Substitutions in a minibinder against a DUF4251 domain-containing protein

The target was a DUF4251 domain-containing protein from Alistipes.

Target sequence: MKLPILLTLCLLAGVVNPARPQARRTRTQTEQTRSADRERAKREQAVADSLAHLKALRSLDRLDFALEADRLTLRRGRVVFVSSDTNFVTLSGDMATVQVAPFMGGGPNGIGGITLEGHASNIRVRTDKRGNTTFSMNVFGRGISATLSIRLPAGSNRASVSIDPNFSSDRIQLTGVLVPLDESRVFKGSAL

Starting binder sequence: MKIIIYEDGKVDFEDFDEDDLAAFLIAVSTVKNPKVQKKILRENEKYFPDEFKEKFKEALEILD

Predicted structure:
């Protein structure tokens, strides 16, 4: 298999056109140093994010991941910000857990929400030419019969899962970071 | 390595930078087979500056 990407990186003379200087304000030495530090930090972060993306994708392929959600989107588009320790989707082999806990304390799981366990089947993973990945599975167990669809855009480990119950129109979306299961910090409540 | 062509016709060569590495890693992620992904990483590390050696090691560990 060849990697022609490195051989085709050679466009862009227009990017470096010194005959067309932009009218930029001259900065003081300290301001120039801070700007250069910020630009280097952004580039270094892009590499870190690309490695985190690769790791997240690998965790999907291994069926060994946690999507740690910081955001819940309800059927009508209402967004609720949530704690990622207690709002998540995990998969370990075919064992899936969905936990939603937008409130403190109580509820069927004892921590302000619901915890559902089931078995995953019909697992499909597709990555397009731009590096965007879709992972889908059916989850069936006590209290859950749903299709779960995960989107992982290229460039980071930020991902979302759409949870579409088979017997209800109450779709829920969780958004957060996707990590290998052994790197996750999730706190599981009592399952149904 | 990348080739820079200026409007006056001058040609220069520059090392790949962090943005190039990030794009390369995304391209590697589009390959399904982790054994092929690792081969691509190993075969192409030599084109990147030595300062990225630890990043290549990290990517290979992710794919193990």
């Amino acid at each position: 298999m060849k990697l022609p990407i490195l051989l085709t990186l050679c466009l862009l003379a227009g990017v470096v056109n010194p005959a067309r200087p932009q009218a930029r304000r001259t900065r003081t030495q300290t301001e120039q140093t801070r700007s250069a530090d910020r630009e280097r930090a952004k580039r270094e972060q892009a590499v870190a994010d690309s490695l985190a993306h690769l790791k997240a994708l690998r965790s999907l392929d291994r069926l060994d991941f946690a999507l740690e959600a910081d955001r819940l989107t309800l059927r009508r588009g209402r967004v609720v910000f949530v704690s990622s320790d207690t709002n998540f989707v995990t998969l370990s082999g075919d064992m899936a857990t969905v936990q939603v806990a937008p409130f403190m304390g109580g509820g069927p799981n004892g921590i302000g929400g619901i915890t559902l366990e089931g078995h995953a089947s019909n697992i499909r993973v597709r990555t397009d030419k731009r590096g965007n990945t879709t992972f889908s599975m059916n989850v069936f167990g006590r209290g859950i019969s749903a299709t779960l669809s995960i989107r992982l855009p290229a460039g980071s480990n930020r991902a979302s899962v759409s949870i579409d119950p088979n017997f209800s129109s109450d779709r829920i979306q969780l958004t957060g970071v996707l990590v290998p299961l052994d790197e996750s910090r999730v706190f599981k409540g009592s399952a149904l | 390595m990348k080739i820079i062509i200026y409007e006056d016709g001058k040609v220069d060569f520059e090392d790949f930078d962090e943005d190039d590495l990030a794009a390369f890693l995304i391209a590697v992620s589009t390959v399904k087979n982790p054994k092929v992904q690792k081969k691509i990483l190993r075969e192409n590390e030599k084109y990147f500056p030595d300062e990225f050696k630890e990043k290549f090691k990290e990517a290979l560990e992710i794919l193990d």

All structures and binding outcomes described here were predicted by computation, and none was measured.

Round 1. The binder's Ile62 to Arg variant was predicted to bind far more weakly than the starting design. Ile62, in the binder's third helix, had rested against Leu51, Leu54 and Lys55 of a target helix. With arginine there, the complex could not be modelled reliably. A charged side chain probably suited neither the two leucines nor the positive lysine beside them. The starting design was kept.

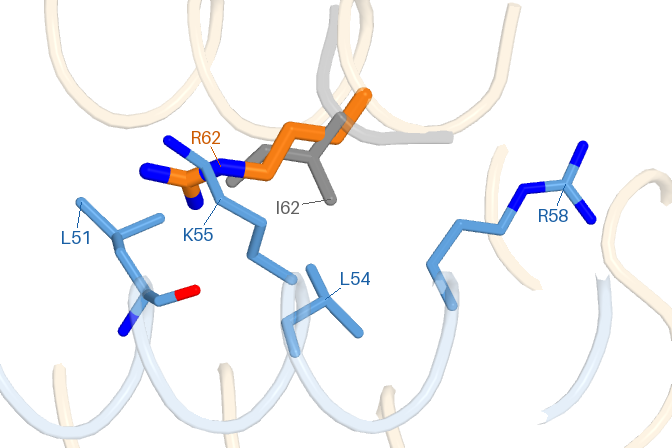
Ile62 to Arg, with the variant laid onto the earlier pose, showing the old side chain in gray, the new one in orange and the target's Leu51, Leu54, Lys55 and Arg58 in blue. Dashes in these pictures mark polar contacts in a single prediction; the text follows the consensus of the predictions, so the two can differ.

Round 2. When Phe13 to Tyr and Asp19 to Asn were applied together, predicted binding went up. Position 13, in the binder's second strand, had no lasting contact with the target as either residue. In the following loop, Asn19 lay against the target's Arg43 just as the aspartate had, so that contact did not require a negative charge. The binder's Ile26 also picked up the target's Ser50. Neither substitution could be credited alone, and both were carried forward in the new best design so far.

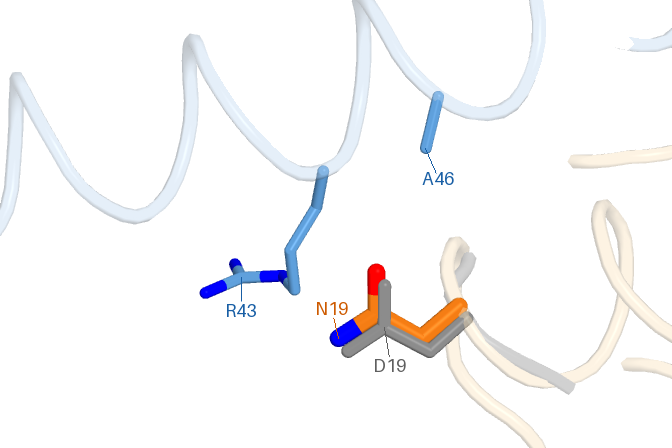
Asp19 to Asn, shown with the target's Arg43 and Ala46.

Round 3. Following Leu21 to Val and Ala59 to Met, modelled binding was greatly reduced, and both were discarded. Leu21, in the binder's first helix, had covered the target's Val47, while Ala59, in the third, only grazed the target's Leu51 and Leu54. The variant gave no trustworthy complex. Valine is shorter than leucine and less comfortable in a helix, and methionine needs much more room than alanine, so either could have spoiled the fit.

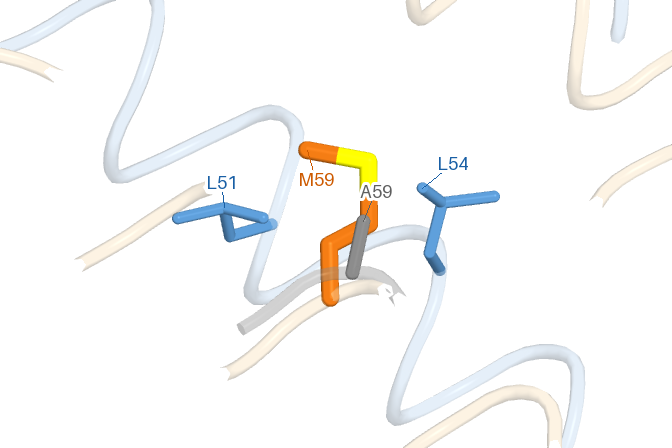
Ala59 to Met, shown with the target's Leu51 and Leu54.

Round 4. For the variant with Ser29 to His and Ile62 to Tyr, predicted affinity declined steeply, and it was dropped. Ser29, in the first helix, had just reached the target's His53, Leu54, Leu57 and Thr127. Again the binder could not be placed with confidence. Histidine may have crowded that space. Tyrosine, like arginine earlier, may have been too long and polar for the leucine patch under Ile62, although the pairing left its share uncertain.

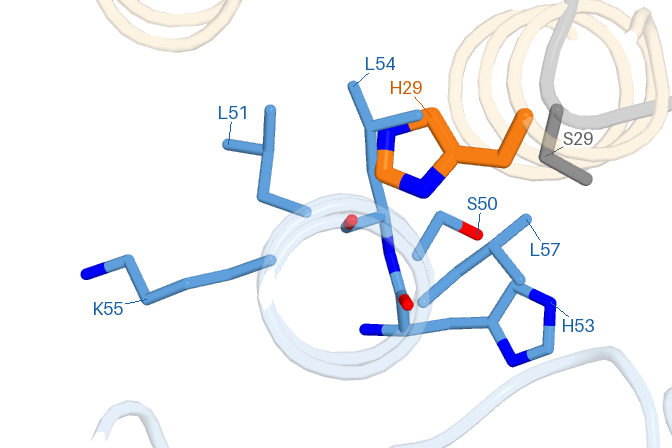
Ser29 to His, with the variant laid onto the earlier pose, near the target's Ser50, Leu51, His53, Leu54, Lys55 and Leu57.

Round 5. After Pro34 to Val and Val36 to Ile, the computed affinity was much higher. Both positions lay in the binder's second helix. Val34 leaned on the target's Arg58, as the proline had, and position 36 made no persistent contact before or after. The binder settled into a different pose, but the contacts did not explain so large a gain. Restoring a backbone NH at 34 or adding hydrophobic bulk at 36 may have adjusted the helix. The pair became part of the best design so far.

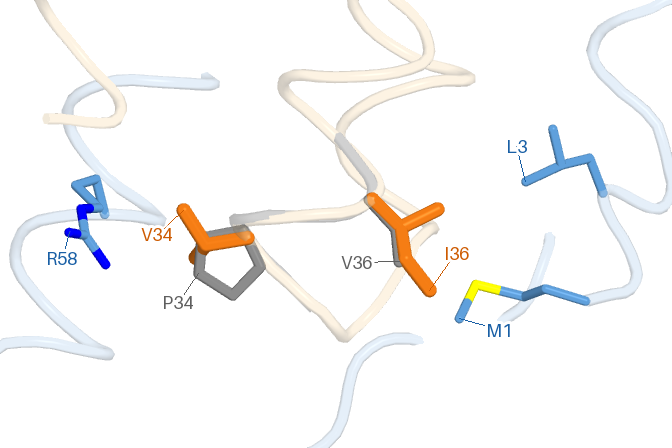
Pro34 to Val and Val36 to Ile, with the old binder laid onto the new pose, near the target's Met1, Leu3 and Arg58.

Round 6. On the prediction for Phe16 to Tyr, binding became weaker, so phenylalanine stayed. Neither ring at this binder loop position engaged the target consistently, yet the pose moved. The added hydroxyl may have been awkward in hydrophobic surroundings, but no contact accounted for the loss.

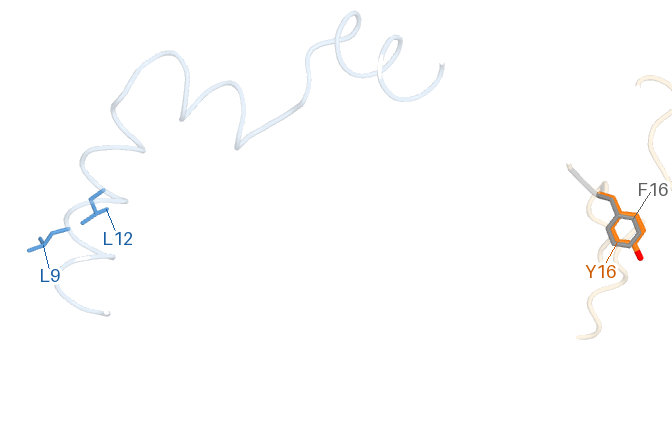
Phe16 to Tyr, shown with the target's Leu9 and Leu12.

Round 7. The variant combining Tyr6 to Leu with Ile40 to Arg was expected to bind much more weakly than the best design so far, and was set aside. At this stage neither position, in the first strand and second helix respectively, held the target with its old or new residue. Nevertheless the binder shifted, and its Ile26 came away from the target's Ser50, His53 and Ala154. Losing an aromatic ring or replacing a hydrophobic residue with a charged one may have disturbed the binder's own fold.

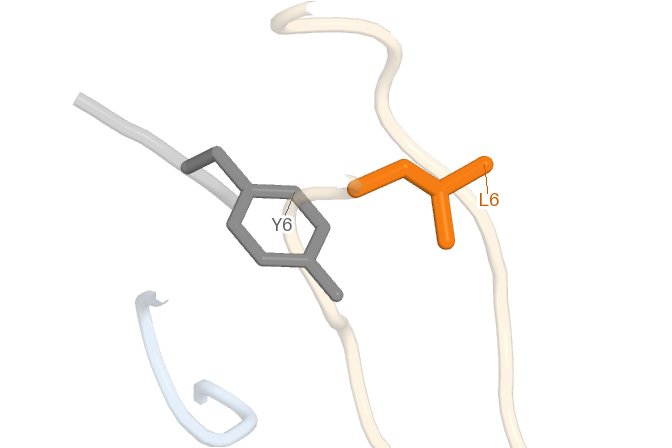
Tyr6 to Leu, with the old binder laid onto the new pose and no target residue near enough to draw.

Round 8. When Glu45 to Met was applied, predicted binding stayed essentially flat. This position in the second helix had no regular partner on the target, which probably explained why exchanging a charge for a hydrophobic chain mattered so little. The substitution was not retained.

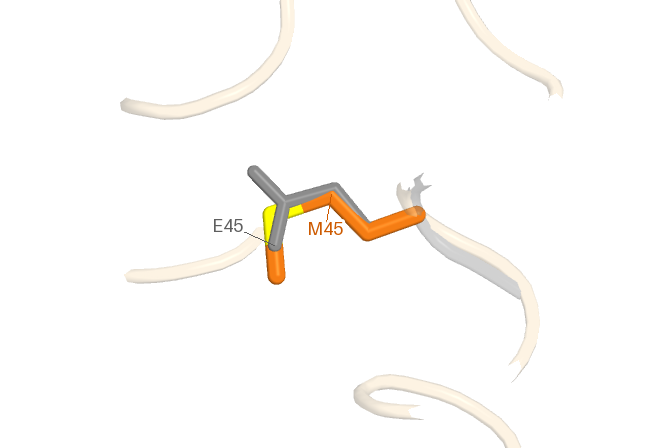
Glu45 to Met, with no target residue within drawing range.

Round 9. Following Glu18 to Pro, modelled binding was enhanced. Glu18, in the loop before the first helix, had lain against the target's Arg43, Glu44 and Val47, forming a salt bridge with Arg43 but also sitting near the like charge of Glu44. Proline kept none of these contacts. The pose changed, and the binder's Asp64 lost its backbone hydrogen bond to the target's Arg58. Relief of the repulsion, or a stiffer loop, may have outweighed those losses. Pro18 joined the best design so far.

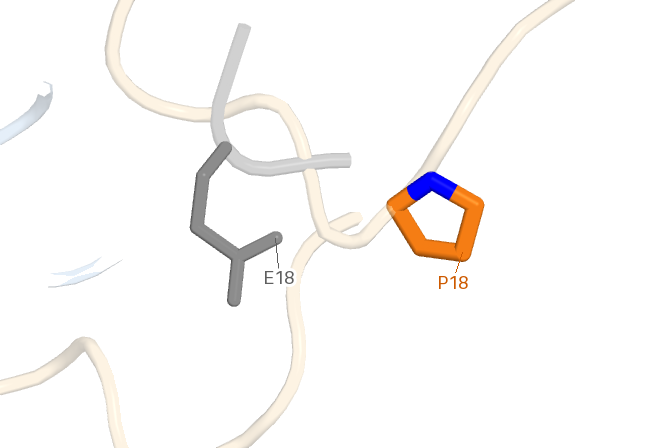
Glu18 to Pro, with the old binder laid onto the new pose and no target residue close enough to show.

Round 10. For the variant with Ile3 to Val and Ile5 to Lys, computed affinity declined, and neither was kept. In the binder's first strand, Ile3 had brushed the target's Leu7 and Thr8, and Ile5 its Leu6. Both light contacts disappeared as the pose moved. The binder's Asp64 regained its hydrogen bond to the target's Arg58, but this did not compensate. The isoleucines may have helped to seat the strand beside this largely hydrophobic stretch of the target.

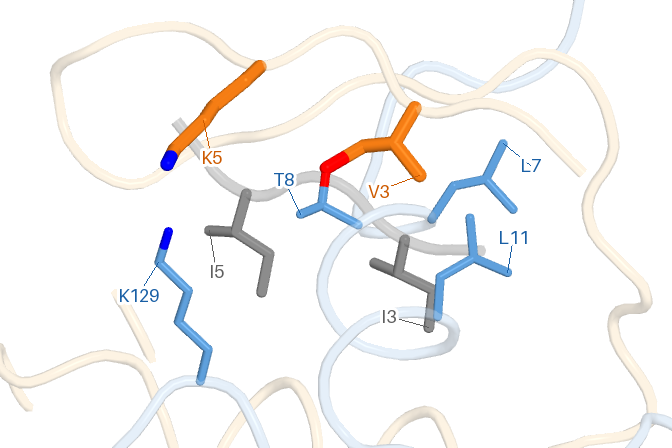
Ile3 to Val and Ile5 to Lys, with the old binder laid onto the new pose, near the target's Leu7, Thr8, Leu11 and Lys129.

Round 11. After Ile3 to Arg alone, the predicted affinity was far lower, and isoleucine was retained. Arginine, like valine, failed to maintain the glancing contact with the target's Leu7 and Thr8, and the binder moved. That contact seemed too slight to explain the whole drop, so a full-sized hydrophobic residue here may also have supported the binder's fold.

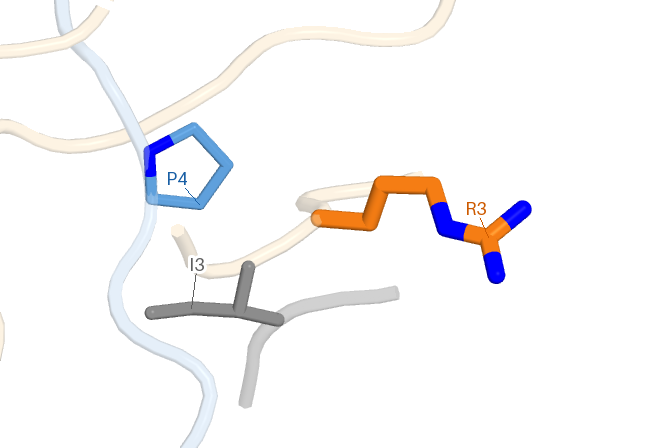
Ile3 to Arg, with the old binder laid onto the new pose, near the target's Pro4.

Round 12. On the prediction for Ala27 to Tyr with Lys55 to Tyr, binding became much weaker, and the pair was rejected. Ala27, in the first helix, had no stable target contact, and tyrosine there only skimmed the target's Met1. In the third helix, Tyr55 met the target's Val47 as the lysine had. The pose shifted, bringing the binder's Pro18 against the target's Arg43 and breaking the backbone hydrogen bond from the binder's Asp64 to the target's Arg62. Either bulky ring could have forced that rearrangement.

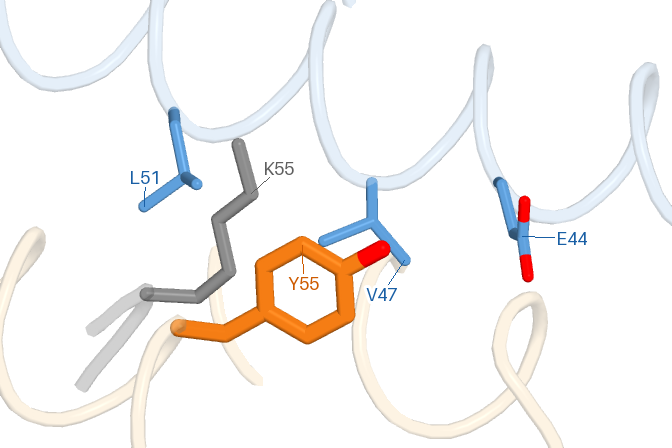
Lys55 to Tyr, with the old binder laid onto the new pose, near the target's Glu44, Val47 and Leu51.

Round 13. The variant carrying Ala22 to Met and Ala27 to Met was expected to bind far more weakly than the best design so far, and went no further. Ala22, in the first helix, had nestled against the target's Ala46 and Val47, with a backbone hydrogen bond to the target's Ser50. No dependable binding arrangement emerged with the methionines. So close an approach probably left little room at 22, although enlarging Ala27, as in the previous round, may also have contributed.

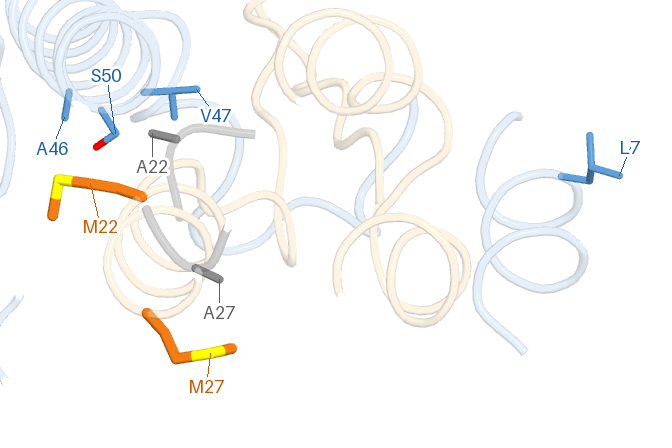
Ala22 to Met and Ala27 to Met, shown with the target's Leu7, Ala46, Val47 and Ser50.

Round 14. When Met1 to Trp and Asn19 to Glu were applied, predicted binding went down sharply, so both were left behind. The binder's terminal Met1 had faint contacts with the target's Leu9 and Leu11, which tryptophan lost. Glu19 scarcely reached the target's Arg43 despite their opposite charges, whereas the shorter asparagine and aspartate had both sat against it. The binder's Ile26 again parted from the target's Ser50, His53 and Ala154. Length may have mattered more than charge at 19, but the tryptophan could equally have been responsible.

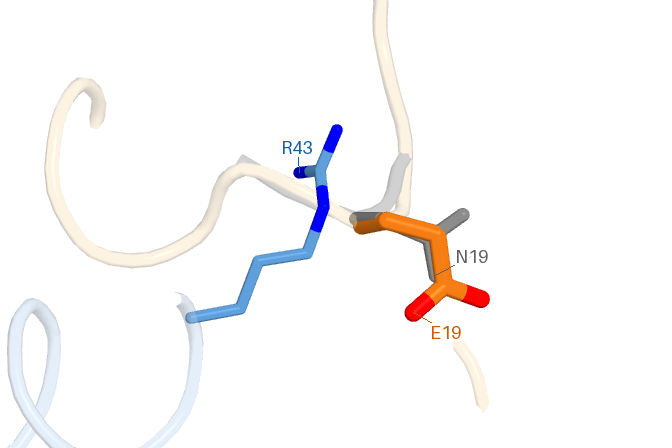
Asn19 to Glu, shown with the target's Arg43.

Round 15. Following Asp12 to Glu, modelled binding was practically unaltered. The substitution preserved the charge at a position in the second strand where neither residue engaged the target, so little effect was understandable. Aspartate was kept.

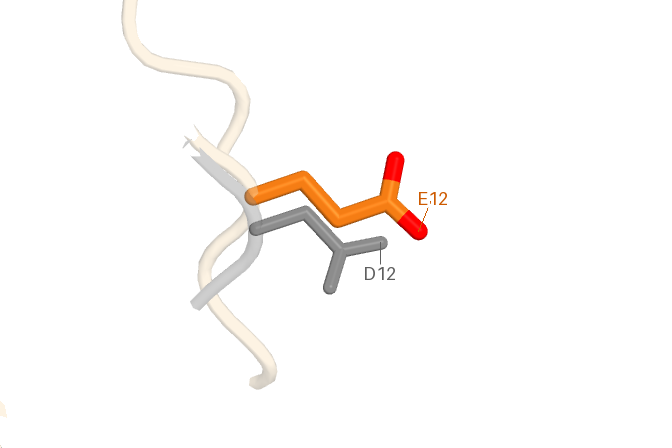
Asp12 to Glu, with no target residue near enough to appear.

Round 16. For the variant with Ala23 to Gly and Leu25 to Phe, predicted affinity held roughly steady. Both lay in the first helix. Glycine gave up a marginal contact with the target's Leu9. Leu25 had sat against the target's Ser50 and Leu51, whereas phenylalanine spanned its Val47 and Leu51, and the binder's Ala22 lost its hydrogen bond to Ser50. The new hydrophobic contact may have offset these losses. Neither substitution was adopted.

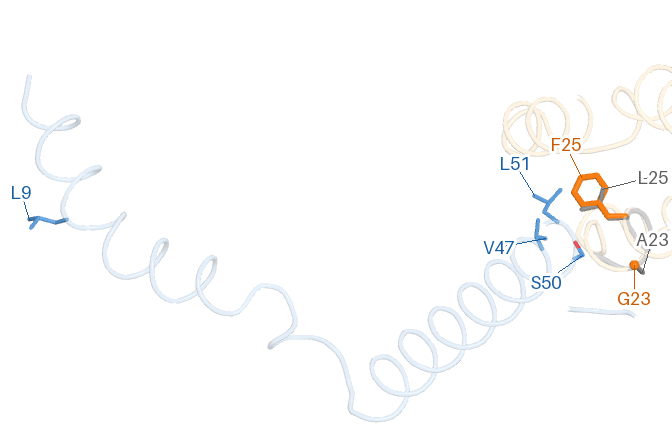
Leu25 to Phe and Ala23 to Gly, shown with the target's Leu9, Val47, Ser50 and Leu51.

The best design overall came from round 9 and carried Phe13 to Tyr, Glu18 to Pro, Asp19 to Asn, Pro34 to Val and Val36 to Ile. It was predicted to bind much more strongly than the starting design, with a confidently modelled interface.

Final binder sequence: MKIIIYEDGKVDYEDFDPNDLAAFLIAVSTVKNVKIQKKILRENEKYFPDEFKEKFKEALEILD

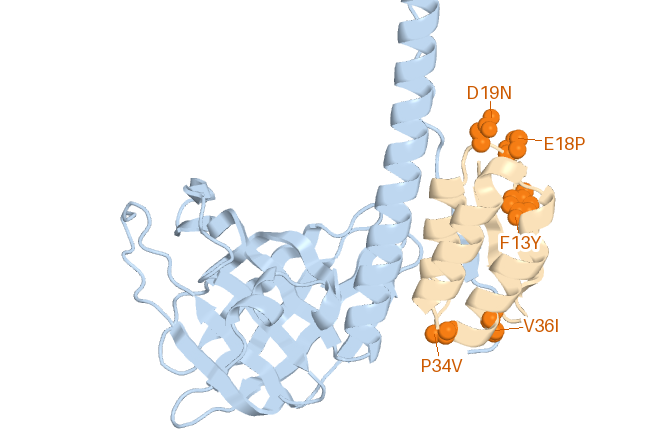
The whole final complex, with the target in pale blue, the binder in pale orange and the side chains that differ from the start as orange spheres.

The predictions favored a binder that covered the target's helix from Arg43 to Arg62 with closely fitted, mostly hydrophobic side chains. In the binder's first helix, that meant leucine at 21 against the target's Val47, a small alanine at 22 against its Ala46 and Val47, and leucine, or possibly phenylalanine, at 25 against its Leu51. The binder's Ile26 reached the target's Ser50, His53, Ala154 and Gly155, and lost most of that hold in variants predicted to bind far more weakly. In the third helix, aliphatic Ile62 and Leu63 covered the target's Leu51 and Leu54 between them, with Lys55 and Glu58 of the binder alongside. The backbone at binder positions 63 and 64 hydrogen-bonded to the target's Arg58 and Arg62.

Around the edges, the models preferred proline to glutamate at binder position 18, a short asparagine at 19 beside the target's Arg43, and Val34 by the target's Arg58, paired with Ile36. They also favored keeping Phe16 and the first strand's isoleucines. The clearest thing to avoid was arginine at binder position 3 or 62. Larger residues at 22, 27, 29 and 59 also looked risky, although each was tried only alongside another substitution. Overall, the predictions favored preserving the snug hydrophobic center and refining the loop and helix around it, even at the cost of a salt bridge.